# An antibody Fv against the exodeoxyribonuclease 7 small subunit

An asparagine next to the N-terminus of the target, the exodeoxyribonuclease 7 small subunit from Eubacteriales, lay surrounded by loops from both chains of an antibody Fv. All structures and binding effects described here came from computation, not from measurement.

Target sequence: MNKKLTFEQADAKLDEVVAKLENSQLPLKESVDCYTEACELLAFCMQELSESKGKIEDINTKLNNICNTDGDE

Starting Fv: VH: QITLKESGPTLVKPTQTLTLTCTFSGFSLSTDGVGVSWIRQPPGKALEWLASIWSDDSKGNNPSLKSRLTVTKDTSKNQVVLTMTNMDPVDTATYYCARARLFGGETATFRVWGQGTLVTVSS VL: DIQMTQSPSSLSTSVGDRVTITCRASQGDDYEVAWYQQKPGKAPKLLIYATSLLQSGVASRFSGSGSGTDFTFTISSLQPEDVATYFCQQGDKYTGTFGQGTKLEIK

Numbering ran sequentially along each chain, and binder residues are marked VH or VL. The asparagine, target N2, belonged to a loop held largely by VL. On the target's helical surface, VH met acidic E30, D33 and E40, while both chains covered a hydrophobic patch around F44. Each trial edited the best design so far, called the parent.

## CDR-H3 and the VL loops

Once VH E106N was introduced in trial 1, predicted binding strengthened, and the variant became the parent. The glutamate had only grazed the target's N-terminal loop, whereas asparagine hydrogen-bonded to the backbone of target K3. An amide can donate a hydrogen bond where a carboxylate cannot, which perhaps outweighed the loss of VH T31 packing against target D33.

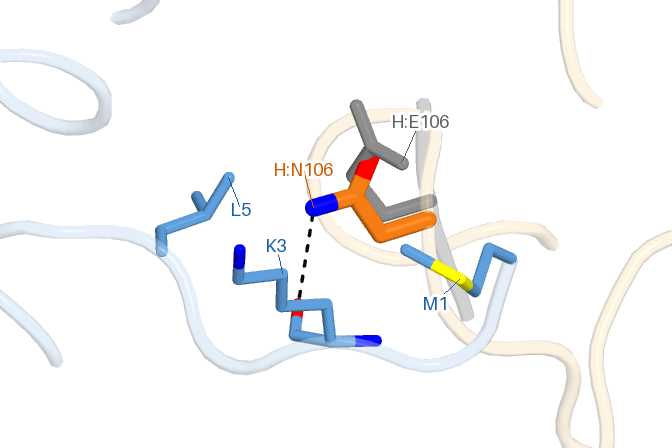
VH E106N beside target M1, K3 and L5, with the old side chain gray, the new one orange and target residues blue. Each close-up shows one of several predicted models, with close polar atoms joined by dashes; only those that persist from model to model count as bonds in the text.

The VH R101G variant of trial 2 was expected to bind far less tightly than the parent. The arginine had only light contact with target D33, T36 and E37, yet glycine left no reliable binding pose. Losing positive charge near an acidic surface, or loosening CDR-H3, may have been responsible.

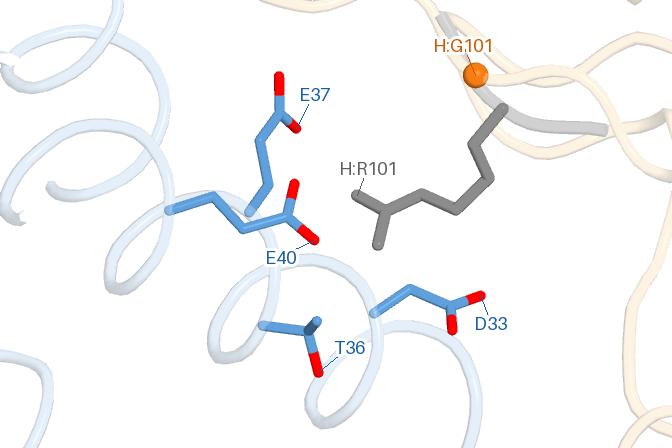
VH R101G beside target D33, T36, E37 and E40.

Trial 3 combined VL D30Y and VL G91W, which greatly weakened predicted affinity. The aspartate had shared a backbone hydrogen bond with target K4, and the glycine had brushed target N2. The variant could not be placed confidently. Crowding was plausible, but neither edit was isolated.

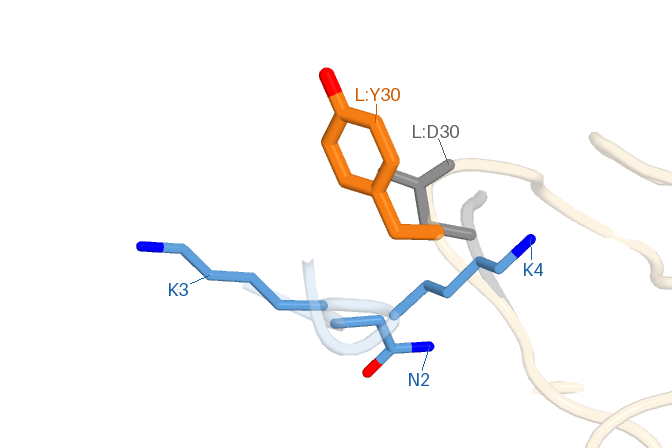
VL D30Y beside target N2, K3 and K4.

With VL L53V in trial 4, the modelled interaction weakened. Valine still lay against target A43, F44 and Q47, while VL A50 gained contact with target F44 and VH T31 with target D33. These contacts did not explain the loss, although the shorter side chain may have fitted less snugly.

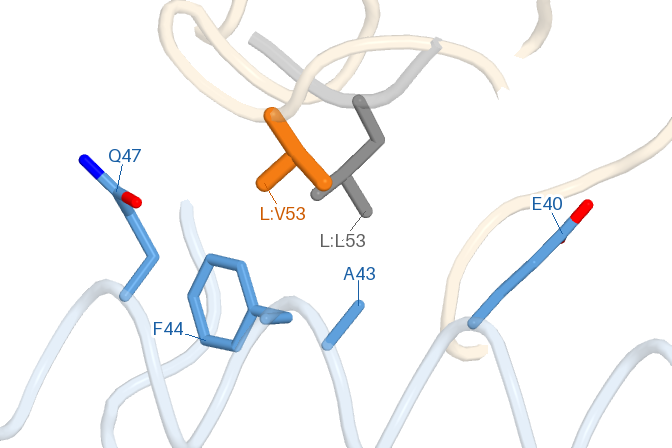
VL L53V beside target A43, F44 and Q47.

In trial 5, the VL Q90H variant was predicted to bind less tightly than the parent. Histidine kept a hydrogen bond to target N2 and added packing, but the backbone of VL E32 lost its own bond to that residue. The rigid ring may have disturbed the arrangement around the asparagine.

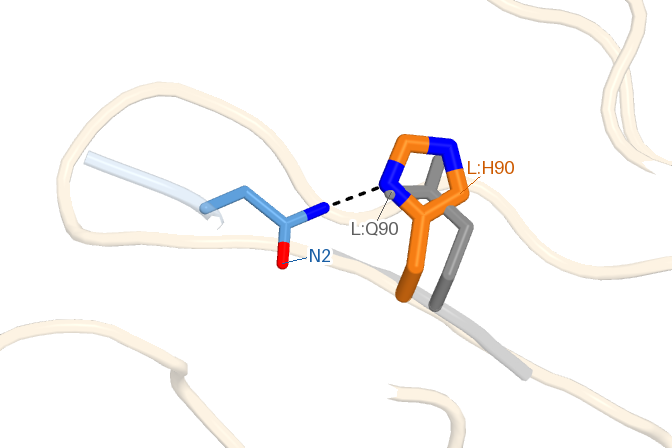
VL Q90H beside target N2.

VH F103K, in trial 6, sharply lowered computed affinity. Phenylalanine had rested against target L5, E40, L41 and F44, and lysine gave no dependable pose. Despite the nearby glutamate, this mostly nonpolar patch seemed to suit a ring better than a charge that is costly to bury.

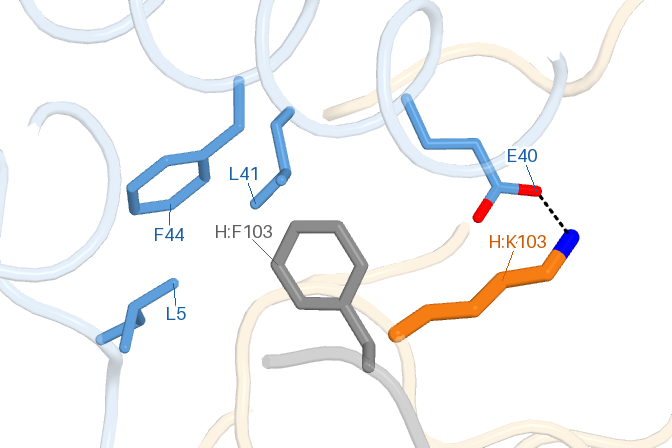
VH F103K beside target L5, E40, L41 and F44.

Once VL E32H was introduced in trial 7, the predicted interaction weakened greatly. Glutamate had packed against target K4 and bonded to target N2 through its backbone, but the variant had no trustworthy placement. The ring may have fitted poorly, besides removing negative charge near the lysine.

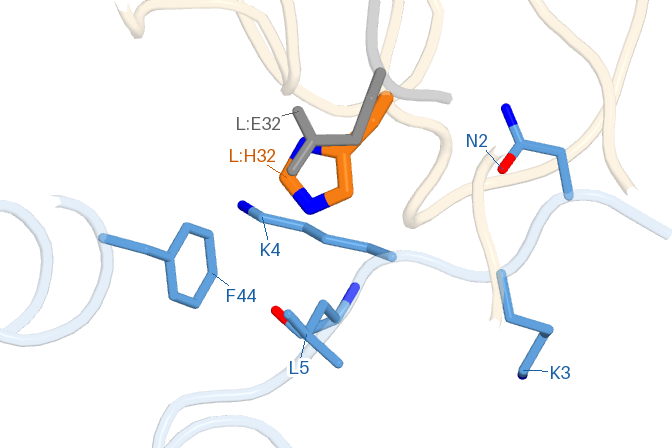
VL E32H beside target N2, K4 and F44.

## CDR-H1 and CDR-L2 on the helical surface

The VH T31Y variant of trial 8 was expected to bind more tightly, and it became the parent. Threonine had scarcely reached target E30 and D33. Tyrosine lay across target E30, D33, C34 and E37 and hydrogen-bonded to E37, while VH R101 gained a salt bridge to target D33. A long ring with a polar tip apparently suited this acidic stretch.

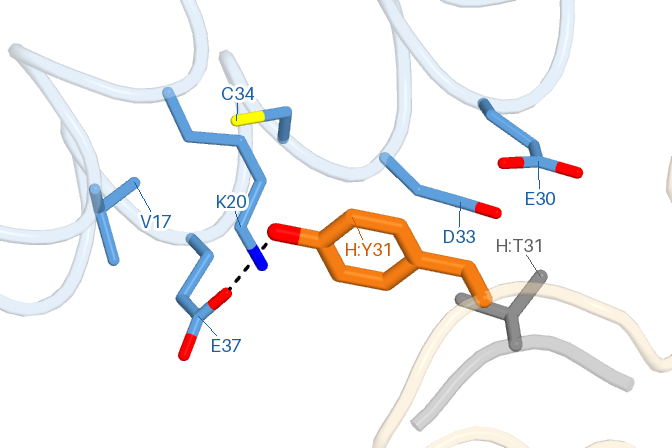
VH T31Y beside target E30, D33, C34 and E37.

In trial 9, VL S52Y greatly reduced predicted affinity. Serine had just touched target Q47, whereas tyrosine packed against target F44 and Q47 and hydrogen-bonded to target E48. Other contacts appeared too, but VH S30 lost its bond to target E30, and VH Y31 lost its bond to target E37 and its packing on C34. The local gain may have shifted the whole Fv.

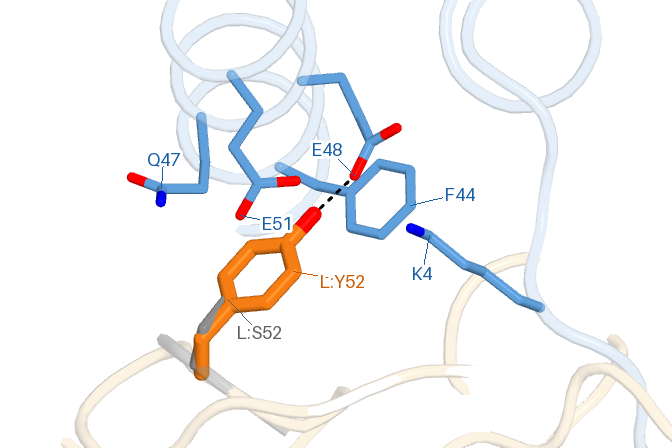
VL S52Y beside target F44, Q47 and E48.

## Around the target's charged side chains

When VL E32L was introduced in trial 10, modelled binding weakened. Leucine stayed against target K4, but the backbone bond to target N2 disappeared. CDR-H1 also rearranged, losing the same contacts as in trial 9 while gaining others, including a salt bridge from VH D32 to target K20. The effect thus seemed to spread across the interface.

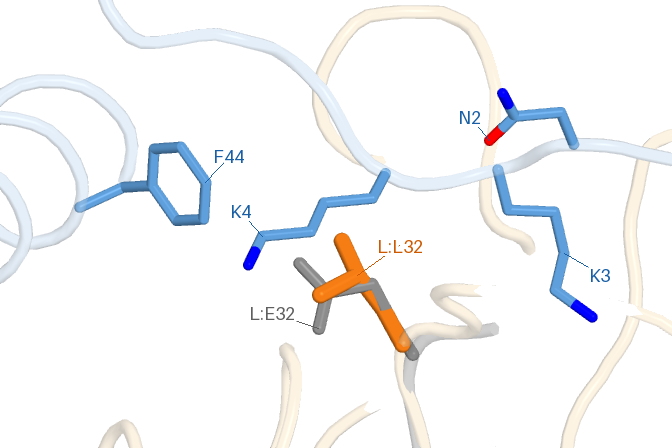
VL E32L beside target N2, K3, K4 and F44.

The VH G26E variant of trial 11 was predicted to bind about as well as the parent and was not kept. Like glycine, glutamate only skimmed target K29. Placing opposite charges near each other produced no salt bridge.

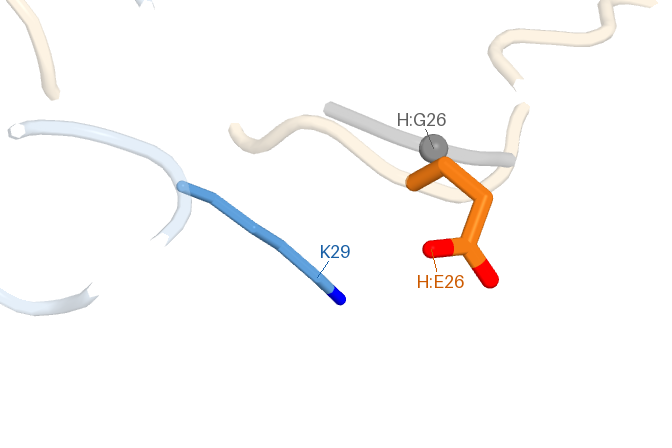
VH G26E beside target K29.

Trial 12 paired VH R99K with VL E32L and improved predicted affinity, so both edits passed into the parent. Lysine preserved the salt bridge to target D33, against which VH V34 now packed. Leucine lay against target K4 and this time retained the backbone bond to target N2. Since leucine alone had been unfavorable, lysine evidently helped in its presence, but VH R99K was never tried alone.

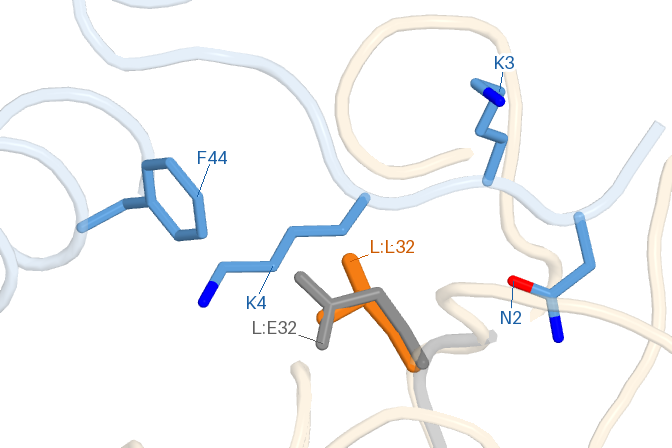
VL E32L with target N2, K3, K4 and F44.

## The hydrophobic patch and its borders

Once VH F103K and VL L32N were introduced in trial 13, the computed interaction weakened severely. Phenylalanine had covered target E40, L41 and F44, and leucine had contacted target N2 and K4. No reliable pose remained. This echoed trial 6, although the asparagine's share could not be separated.

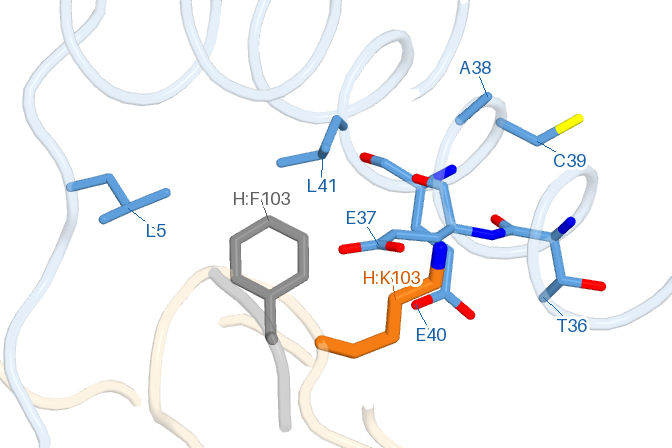
VH F103K, with the variant laid onto the earlier design's pose, near target L5, E37, E40 and L41.

The VH G104L variant of trial 14 was expected to bind far less tightly than the parent. Glycine had lightly touched target L5 and K13. Leucine packed against target L5, A10, L41 and F44, and VH R101 gained contacts with target E37 and E40. The added contacts did not explain the result; perhaps the loop needed a backbone shape that glycine adopts more easily.

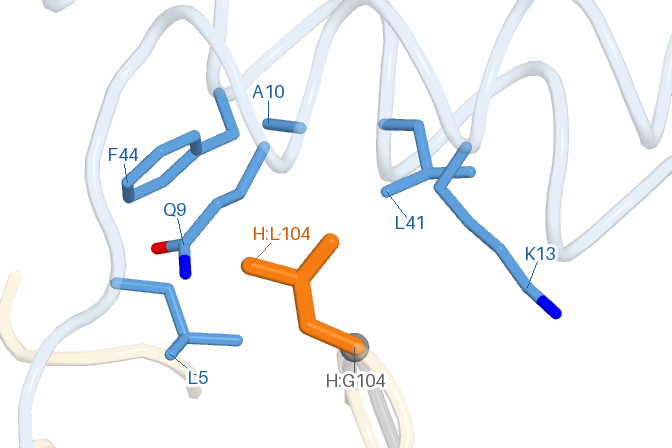
VH G104L beside target L5, A10, L41 and F44.

VH R111F, in trial 15, cut predicted affinity steeply. Arginine had formed a salt bridge with target E40, and with phenylalanine the Fv could not be positioned confidently. A neutral ring could not replace that charge pairing, which probably helped anchor the loop.

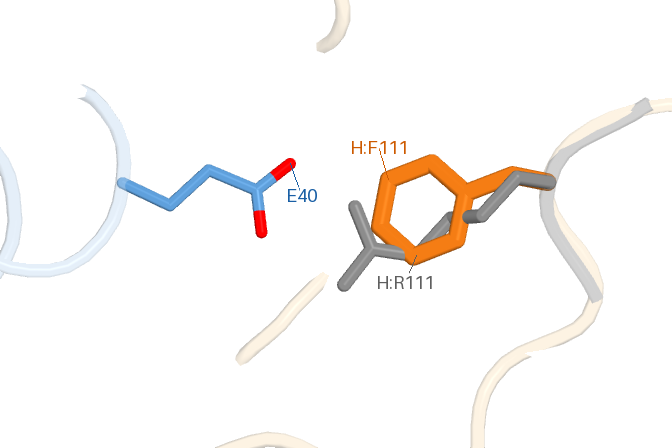
VH R111F, with the variant laid onto the earlier design's pose, near target E40.

## CDR contacts across the site

With VH S30I and VL Y31W in trial 16, the modelled interaction became much weaker. Isoleucine replaced serine's hydrogen bond to target E30 with simple packing. Tryptophan lay against target N2 as tyrosine had, but VH N106 lost its bond to the target K3 backbone. The lost bonds offered a likely reason, without singling out either edit.

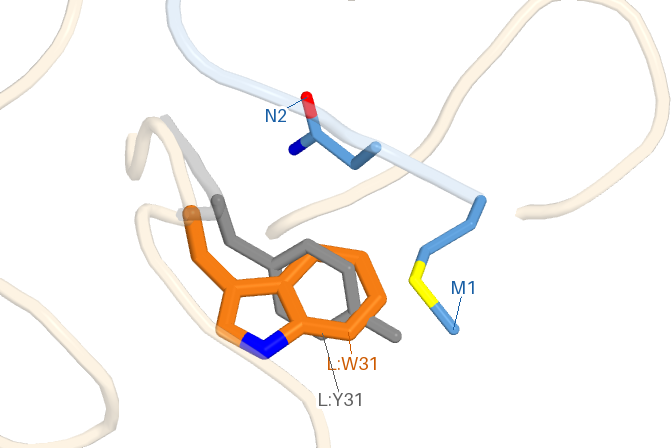
VL Y31W beside target M1 and N2.

The variant carrying VH G104R and VL L53Y in trial 17 was predicted to bind far less tightly. Glycine had sat near target L5 and K13, and leucine against target A43, F44 and Q47. No credible pose emerged, and either larger side chain could have obstructed the fit.

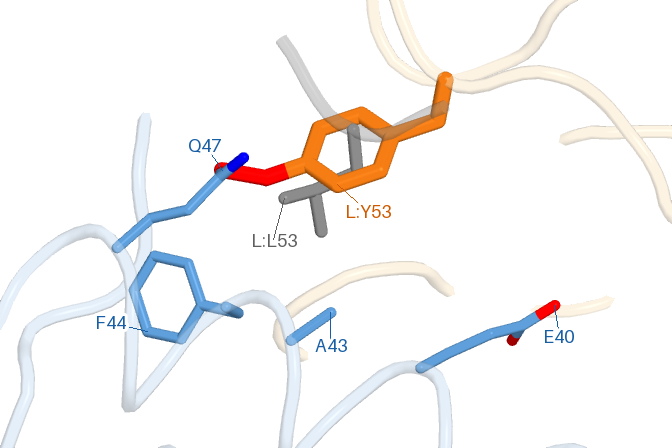
VL L53Y beside target A43, F44 and Q47.

In trial 18, VL D30W greatly weakened computed affinity. The backbone hydrogen bond with target K4 survived, so the contacts gave no explanation. Aspartate may have suited the positive surroundings of target K3 and K4 better than a bulky ring, a reading also consistent with trial 3.

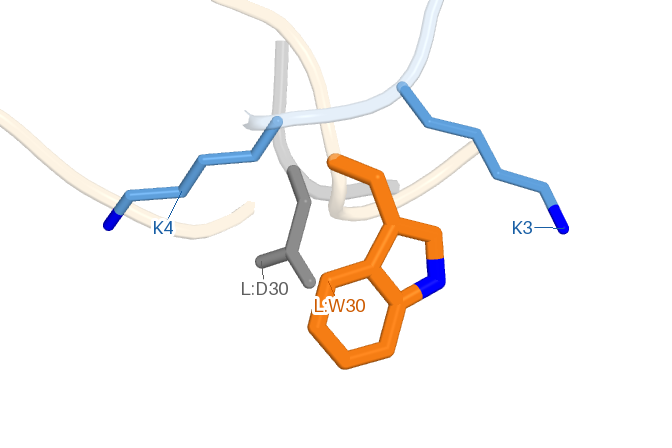
VL D30W beside target K3 and K4.

## The whole interface

The best design came from trial 12 and carried VH T31Y, VH R99K, VH E106N and VL E32L. It was predicted to bind far better than the starting Fv, with a confidently modelled interface.

Final Fv: VH: QITLKESGPTLVKPTQTLTLTCTFSGFSLSYDGVGVSWIRQPPGKALEWLASIWSDDSKGNNPSLKSRLTVTKDTSKNQVVLTMTNMDPVDTATYYCAKARLFGGNTATFRVWGQGTLVTVSS VL: DIQMTQSPSSLSTSVGDRVTITCRASQGDDYLVAWYQQKPGKAPKLLIYATSLLQSGVASRFSGSGSGTDFTFTISSLQPEDVATYFCQQGDKYTGTFGQGTKLEIK

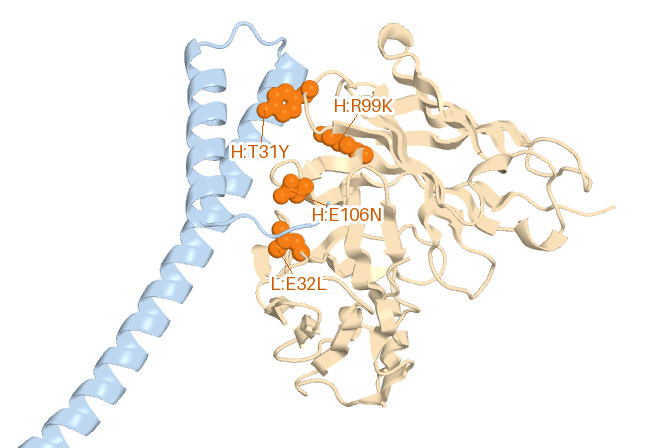
The final complex, with the target pale blue, the binder pale orange and side chains that differ from the start as orange spheres.

Along the target's acidic surface, the predictions favored positive charges and hydrogen-bond donors: VH K99 and R101 at target D33, VH R111 at target E40, VH S30 at target E30 and VH Y31 reaching target E37. At the hydrophobic patch around target F44, they favored aromatic VH F103 and aliphatic VL L53, with neighboring VH G104 and VL S52 left small.

At the target's N-terminal loop, they favored the amides VH N106 and VL Q90, aspartate at VL 30, and an intact backbone bond from VL 32 to target N2. Leucine at VL 32 was favored only alongside VH K99.

The predictions disfavored putting charge into the hydrophobic patch, stripping positive charge from CDR-H3, and adding bulky rings around the N-terminal loop. Extra contacts alone were a poor guide, especially when they came at the expense of existing hydrogen bonds.